The target is a DUF2116 family Zn-ribbon domain-containing protein from Mucilaginibacter.

Target sequence: MIRLTPEENDRKCEECGKGLHGRIDQRFCNDLCRNDYNRKKRLFEKSIEPPFIRQVINVIRRNHKILERYNDGSDNRLVSRQELIERGFSFKFFTSIYQTQKGDIYHYVFDYGWLATESGKILLVRKIEQADI

Starting minibinder sequence: GEEPELTLVSRRPDRLEVRLRDADGYEVVFEFDAFKHLVEAYENGEKIAEFYVLFLGKNQFLVAAIGKGDYEDPALMRLLMFFLEVIRQEFYQ

The two are predicted to dock like this:
Amino acid sequence: MIRLTPEENDRKCEECGKGLHGRIDQRFCNDLCRNDYNRKKRLFEKSIEPPFIRQVINVIRRNHKILERYNDGSDNRLVSRQELIERGFSFKFFTSIYQTQKGDIYHYVFDYGWLATESGKILLVRKIEQADI
Amino acid sequence: GEEPELTLVSRRPDRLEVRLRDADGYEVVFEFDAFKHLVEAYENGEKIAEFYVLFLGKNQFLVAAIGKGDYEDPALMRLLMFFLEVIRQEFYQ
């Protein structure tokens, strides 16, 4: 539950950002702002996918395939960062993040994940729940 | 694990800008541009990171760190994770 409400005495128009001085339920300073806001909302609902979407998906697929090769159904593995780089792994591309109570950050491509350890090696893990869509 | 303090900077149908401050006092301003699928992160007005964020379904974002952003910085990633949940609730529920 995340609230995005301004303070009661600092209300602003949701389109132009000017201060609002009317009723507490006022969202826009005038009809032009309301109409512009609604027009933009409709355009957002029809937005075009970014030009890089296929390329990003392809990198994610490659990352998944690379990590899959290390999973033989046994324990988690430690692999050098350089080895993963040489195989074409891209650490900047992921589908989810999992933060442990200790503050460690695992990055995942669906069900396969990685953690940079203190030794500099990368711990490879699998967590099927991270692939839930 | 205390939730960061969130201050709304601006909200439009295609954009969201918030300031997040964690318990240690680390502060980042995030801006999401829904048409570009772009998240930018700023410290003291200086852009420190960029991410493409794509919606893959109800529970997943596809995140691609762009340029020099420090995707391994735990403090930045914790705040990013929180902001991604804000985006999901505001734009993709």
């Amino acid at each position: 539950m995340i609230r995005l409400t301004p303070e009661e005495n600092d209300r602003k128009c949701e389109e132009c950002g000017k201060g609002l001085h009317g009723r507490i339920d006022q969202r826009f300073c005038n009809d032009l702002c309301r109409n512009d806001y609604n027009r933009k909302k409709r355009l957002f609902e029809k937005s075009i996918e970014p030009p890089f979407i296929r390329q990003v998906i392809n990198v994610i697929r490659r990352n998944h395939k690379i990590l899959e090769r290390y999973n033989d159904g046994s324990d988690n593995r430690l692999v050098s960062r350089q080895e993963l780089i040489e195989r074409g792994f891209s650490f900047k591309f992921f589908t989810s993040i999992y933060q442990t109570q200790k503050g460690d950050i695992y990055h995942y491509v669906f069900d396969y994940g990685w953690l940079a350890t203190e030794s500099g090696k990368i711990l490879l893990v699998r967590k099927i729940e991270q692939a839930d869509i | 694990g205390e939730e960061p303090e969130l201050t709304l900077v601006s909200r439009r149908p295609d954009r969201l800008e918030v300031r997040l401050r964690d318990a240690d006092g680390y502060e980042v301003v995030f801006e999401f541009d829904a048409f570009k699928h772009l998240v930018e992160a700023y410290e003291n007005g200086e852009k420190i990171a960029e991410f493409y964020v794509l919606f893959l379904g109800k529970n997943q974002f596809l995140v691609a760190a762009i340029g020099k952003g420090d995707y391994e910085d735990p403090a930045l990633m914790r705040l990013l994770m929180f902001f991604l949940e804000v985006i999901r609730q505001e734009f993709y529920q």

All structures and outcomes here are computed predictions, and none has been tested in the lab.

## Position 89

What does Gln89→Met do in the binder's helix? Predicted binding stays about the same, so the starting design remains our reference. Gln89 rests against the target's Ile2, while methionine finds no lasting partner, which suggests that this contact contributes little.

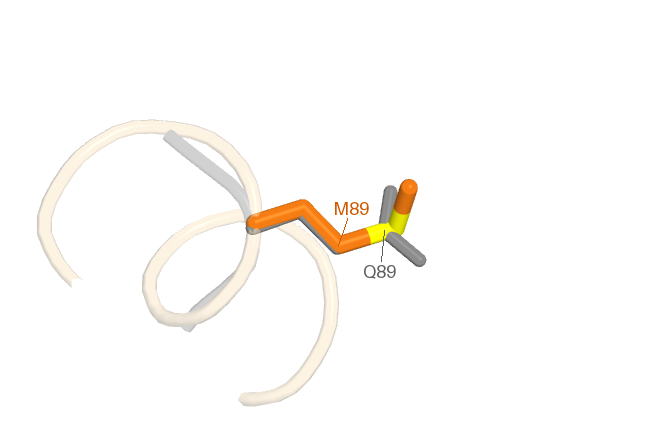
Gln89→Met, with the old binder laid onto the new pose: the old side chain is gray and the new one orange, and target residues, blue in close-ups, are too distant to appear. Throughout, dashed lines are the polar contacts of just the one model drawn; a bond that most other predictions lack is treated as absent in the text.

## A loop proline

How does the binder respond to Pro13→Ala? The modelled interaction hardly changes, and the mutation is set aside. Proline lies against the target's Tyr37 and Lys41; alanine keeps Tyr37 and meets Lys40 instead. Binder Leu16 also reaches target Leu4. The loop seems able to manage without proline's rigid ring.

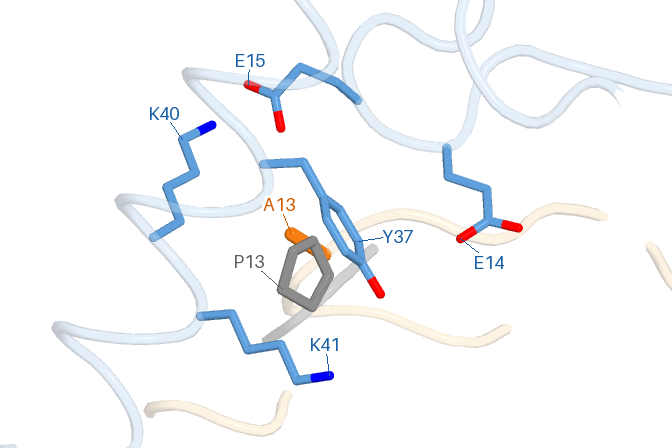
Pro13→Ala beside target Tyr37, Lys40 and Lys41.

## Two strand positions

What happens when Leu6→Phe in the first strand accompanies Gln60→Arg in the sixth? This variant is predicted to bind about as well as the reference, and neither mutation is kept.

Phe6 extends leucine's contact with target Leu4 to Ile2 and Arg3. Arg60 retains glutamine's hydrogen bonds to the target backbone at Gln130 and Asp132 and adds Glu129, but leaves Ile133. Binder Leu62 also loses target Ile60, so gains and losses may cancel.

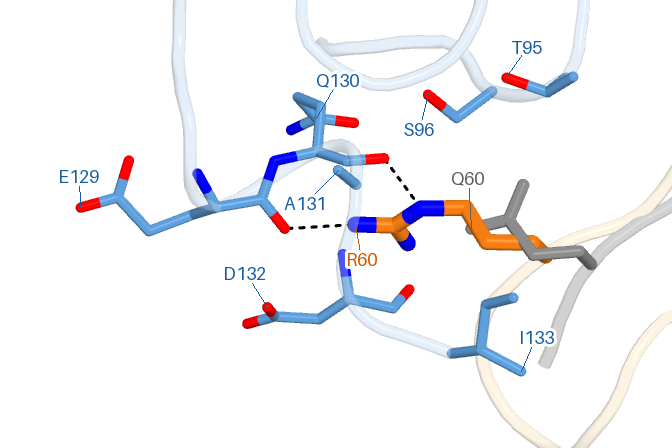
Gln60→Arg with target Thr95, Ser96 and Glu129 through Ile133.

## Positions 64 and 90

What about Ala64→Ile together with Glu90→Ala? The modelled interaction gets weaker, and both are dropped. In the reference, Ala64 on the sixth strand fits against target Val56 and Phe93, while Glu90 on the helix touches target Leu4. The variant cannot be placed reliably, so its contacts are unknown. Branched isoleucine may crowd the site, but either mutation could be responsible.

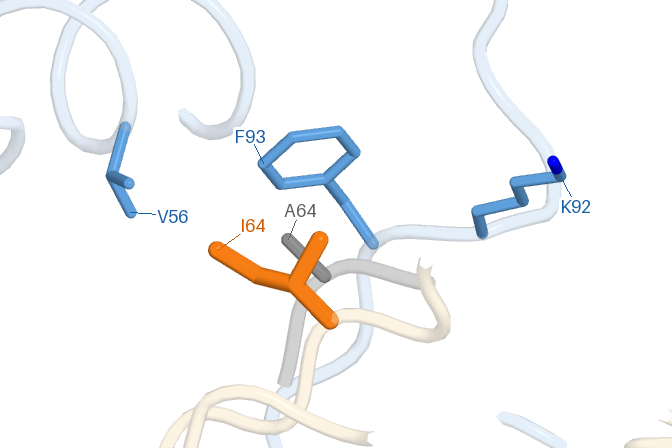
Ala64→Ile near target Val56, Lys92 and Phe93.

## A loop aromatic

Does Phe35→Met make a difference? Predicted affinity is much the same, and phenylalanine stays. Its ring covers the target's Leu43 and Phe44, whereas methionine reaches only Phe44. Binder Leu56 also loses target Phe110. A flexible hydrophobic side chain appears to be an adequate substitute against this target helix.

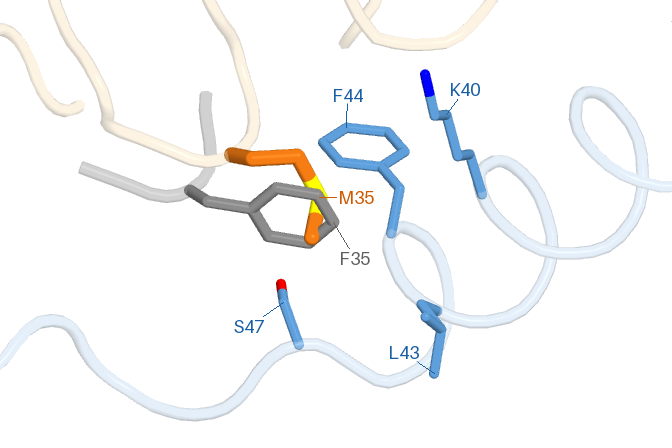
Phe35→Met alongside target Lys40, Leu43, Phe44 and Ser47.

## Glycine at 64

How does Ala64→Gly fare on its own? The modelled interaction holds roughly steady, leaving the reference unchanged. Without the methyl group that meets target Val56 and Phe93, the residue only grazes target Lys92 and Phe93. That small piece of hydrophobic packing looks dispensable.

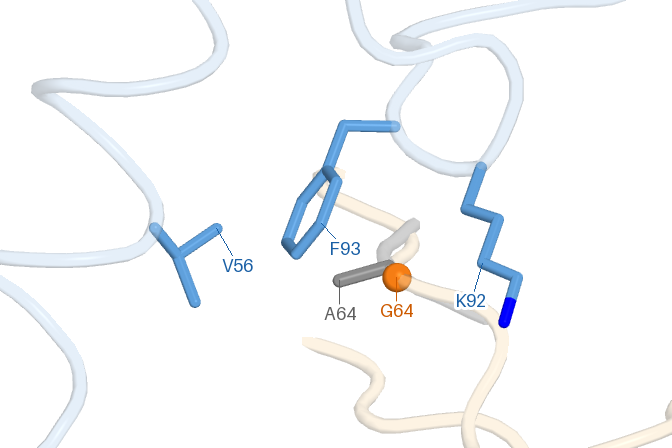
Ala64→Gly next to target Val56, Lys92 and Phe93.

## Position 80

What comes of Leu80→Phe in the helix? The variant is predicted to bind more tightly and becomes the reference. Neither side chain has a steady target contact at this stage, so direct packing does not explain it. Elsewhere, binder Thr7, Leu8 and Gln60 gain contacts with target Glu7, Leu4 and Phe110, respectively. The larger ring may subtly alter how the binder sits.

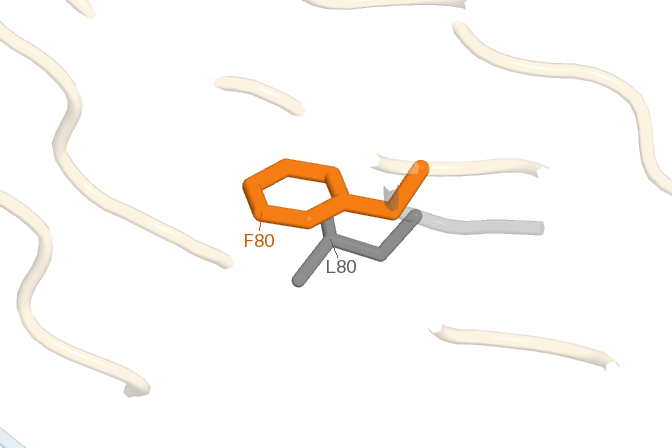
Leu80→Phe, with no target residue near enough to draw.

## Positions 6 and 54

How does Leu6→Val combine with Leu54→Tyr? The modelled interaction gets stronger, and both mutations enter the reference.

On the fifth strand, Tyr54 lies against target Pro50 and Ile53, as leucine did. Val6 only brushes the target's N-terminal segment, where Leu6 had pressed against Leu4. Binder Arg12 gains target Glu15, while binder Leu8 loses target Pro6. Aromatic rings often pack well against proline, which could favor tyrosine, but the two mutations' effects cannot be separated.

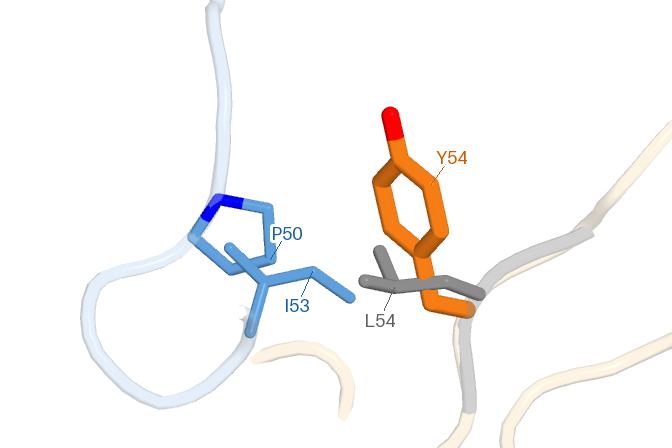
Leu54→Tyr with target Pro50 and Ile53.

## Proline 13 revisited

Does Pro13→Ala behave differently in the updated reference? Predicted binding is again essentially unchanged, so proline remains. Alanine still touches target Tyr37 and trades Lys41 for Lys40, and this time binder Ala64 picks up target Val56. The repeat supports the idea that either side chain suits this loop.

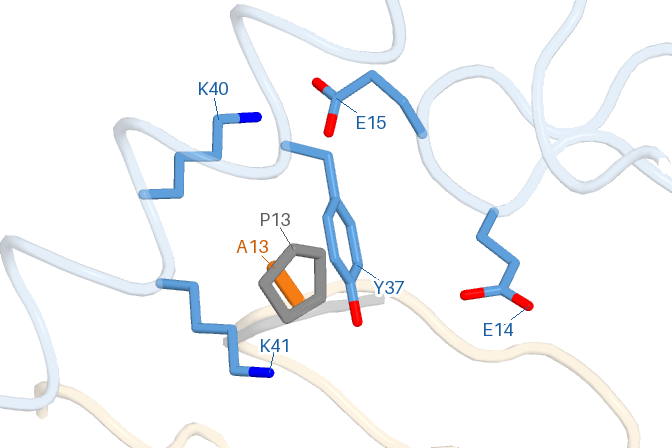
Pro13→Ala among target Glu14, Glu15, Tyr37, Lys40 and Lys41.

## Position 7

What does trimming a methyl group with Thr7→Ser do? The modelled interaction is about as strong as before, and threonine is retained. Both first-strand residues touch target Glu7, but serine also hydrogen-bonds to it, and binder Arg19 joins the contact. The new bond may do little more than replace bonds to water.

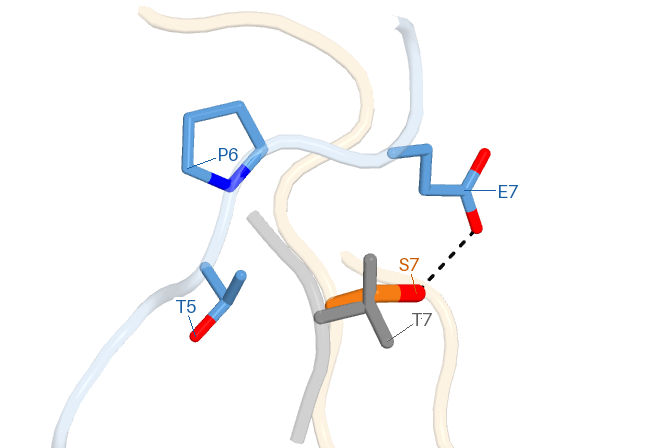
Thr7→Ser beside target Thr5, Pro6 and Glu7.

## Two positive charges

What follows from pairing Arg11→Ile with Lys36→Asn? The binder is predicted to bind more weakly, so the pair is discarded. On the first strand, Ile11 settles against target Glu14, which arginine only skimmed. Loop residue 36 scarcely reaches target Phe52 in either form, and binder Phe35 loses target Leu43. Removing positive charge near a glutamate could be costly, though neither mutation is tested alone.

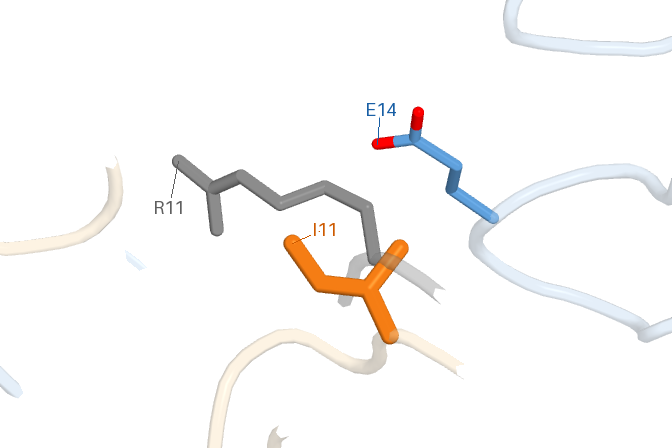
Arg11→Ile next to target Glu14.

## Position 62

How does the sixth strand take Leu62→Arg? The modelled interaction gets far weaker, and leucine stays. Leu62 nestles among the target's Ile53, Ile57 and Ile60, along one hydrophobic helix face. No reliable arrangement emerges for the variant. A likely reason is that arginine would bury a charge among side chains that cannot compensate for the water it loses.

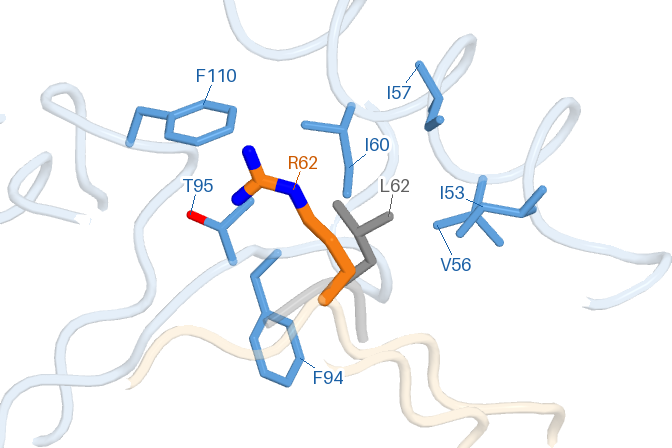
Leu62→Arg, with the variant laid onto the earlier design's pose, among target Ile53, Val56, Ile57 and Ile60.

## Position 59

What is the effect of Asn59→Trp, in the loop before that strand? This variant is predicted to bind more weakly and is not kept. Asparagine touches the target's terminal Ile133, while tryptophan touches Asp132 as well. The added contact does not explain the decline, although a bulky ring may suit the loop or the nearby acid poorly.

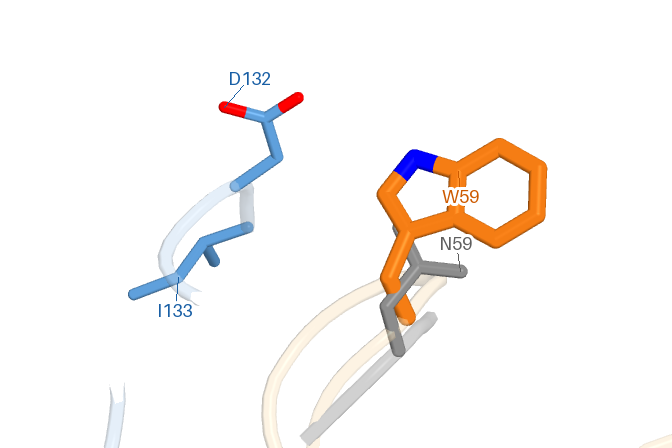
Asn59→Trp with target Asp132 and Ile133.

## Arginine at 54

Where does Tyr54→Arg lead? Predicted binding becomes much weaker, so the reference keeps tyrosine. Arginine holds on to target Ile53 but gives up Pro50. Binder His37 loses target Phe52, although binder Tyr52 gains target Ile53 and Val56. Leucine and tyrosine both cover the proline and isoleucine together, suggesting that this patch prefers an uncharged, largely hydrophobic partner.

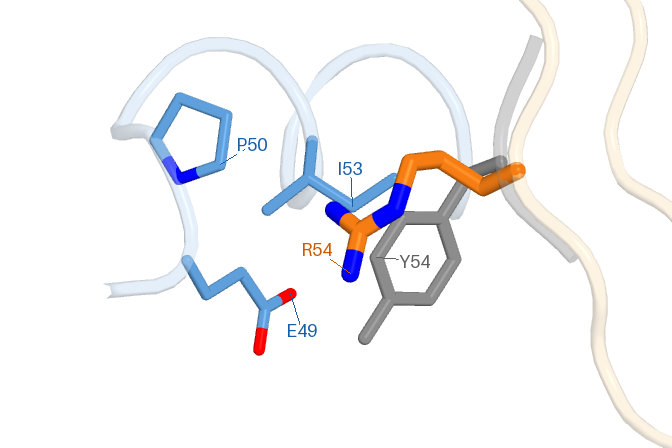
Tyr54→Arg near target Glu49, Pro50 and Ile53.

## A loop acid

Does lengthening a side chain with Asp14→Glu matter? There is no appreciable shift in the modelled interaction, and the reference stands. Aspartate is only just within reach of target Lys40, and glutamate makes no persistent contact. Having opposite charges nearby does not guarantee a salt bridge.

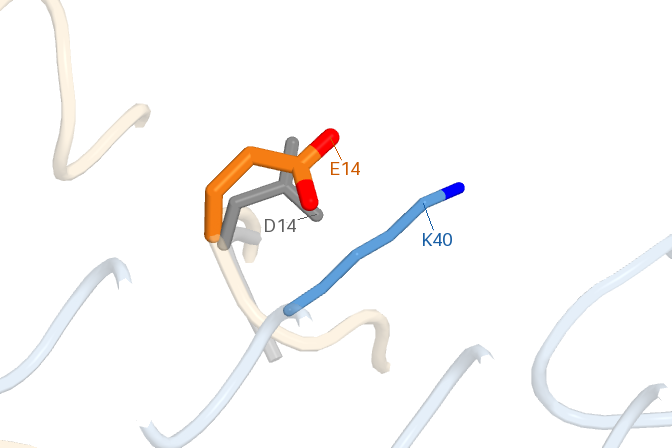
Asp14→Glu and target Lys40.

## Position 81

What does Met81→Lys do in the binder's helix? The variant is predicted to bind more tightly and takes over as the reference. Both side chains lean on target Ile97, lysine presumably using its hydrocarbon stem while its charged tip stays in water. Binder Phe80 now reaches that isoleucine too.

Meanwhile, binder Gln60 loses its hydrogen bond to the backbone of target Asp132, and binder Pro74 eases away from target Ile105. These mixed changes leave the cause uncertain.

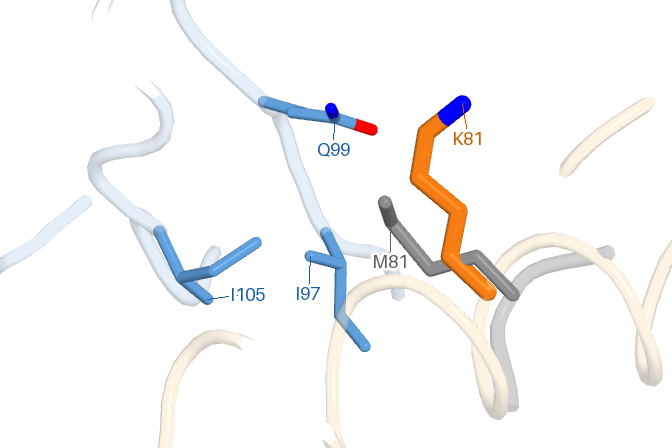
Met81→Lys alongside target Ile97, Gln99 and Ile105.

## A helix proline

How does Pro74→Leu compare? Predicted affinity stays about level, and the mutation is left out. Proline only skirts target Gly103 and Ile105, whereas leucine sits against Ile105. Binder Arg78 and Lys81 gain target Gly103 and Gln99, respectively, and binder Arg12 hydrogen-bonds to the backbone of target Glu14. However, the backbone of binder Tyr71 loses its bond to target His107, perhaps offsetting those additions.

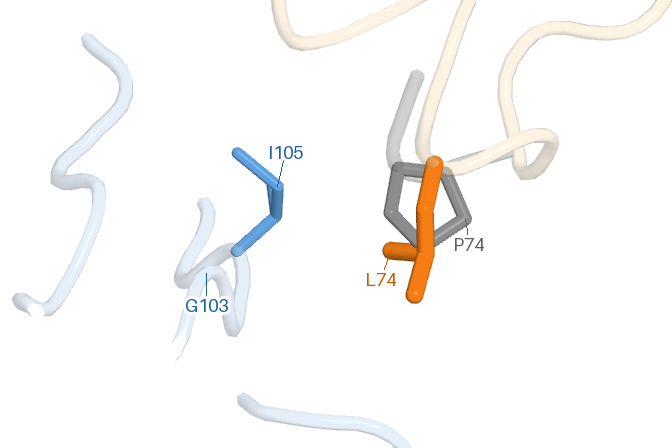
Pro74→Leu beside target Gly103 and Ile105.

## Asparagine at 60

What happens when Gln60→Asn shortens a side chain on the sixth strand? The modelled interaction gets stronger, and the mutation joins the reference. Asparagine keeps the hydrogen bonds to target Thr95 and the Gln130 backbone, and restores the one to the Asp132 backbone. Binder Ala64 also regains target Val56. The shorter amide may fit these polar partners with less flexibility to give up.

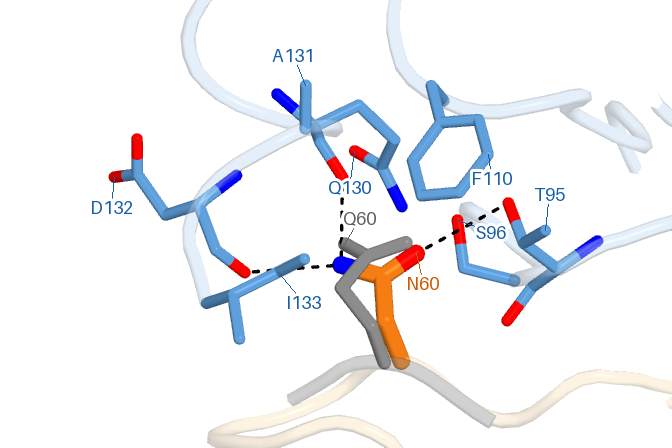
Gln60→Asn with target Thr95, Gln130 and Asp132.

## What the target wants

The best design overall carries Leu6→Val, Leu54→Tyr, Gln60→Asn, Leu80→Phe and Met81→Lys. It is predicted to bind far more tightly than the starting design, and its interface is modelled with confidence.

Final sequence: GEEPEVTLVSRRPDRLEVRLRDADGYEVVFEFDAFKHLVEAYENGEKIAEFYVYFLGKNNFLVAAIGKGDYEDPALMRLFKFFLEVIRQEFYQ

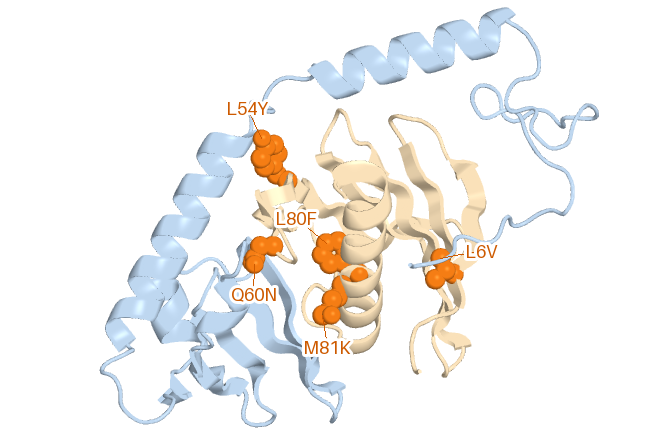
The whole final complex, with the target pale blue, the binder pale orange and side chains that differ from the start as orange spheres.

The predictions favor a binder that pairs a strand with the target: the backbones of binder Phe61, Val63 and Ala65 hydrogen-bond to target Thr95, Phe94 and Lys92. Beside this pairing, they favor hydrophobic cover for the target surface from Pro50 to Ile60, supplied by leucine at binder position 62 and tyrosine or leucine at 54. Small residues suit binder position 64, and asparagine is the preferred residue of those tried at 60, where it links target Thr95 to the target's C-terminal backbone.

On the binder's helix, the predictions favor Phe80 and Lys81, both of which end up against target Ile97. Binder position 35 accepts phenylalanine or methionine against target Phe44, and binder positions 7, 13, 14, 74 and 89 tolerate the substitutions tried.

Above all, the predictions argue against arginine at binder positions 54 and 62, probably because it brings charge to the hydrophobic patch. They also disfavor tryptophan at 59, Ala64→Ile combined with Glu90→Ala, and Arg11→Ile combined with Lys36→Asn. Extra contacts alone do not reliably strengthen predicted binding; matching each side chain to the surface it faces appears to matter more.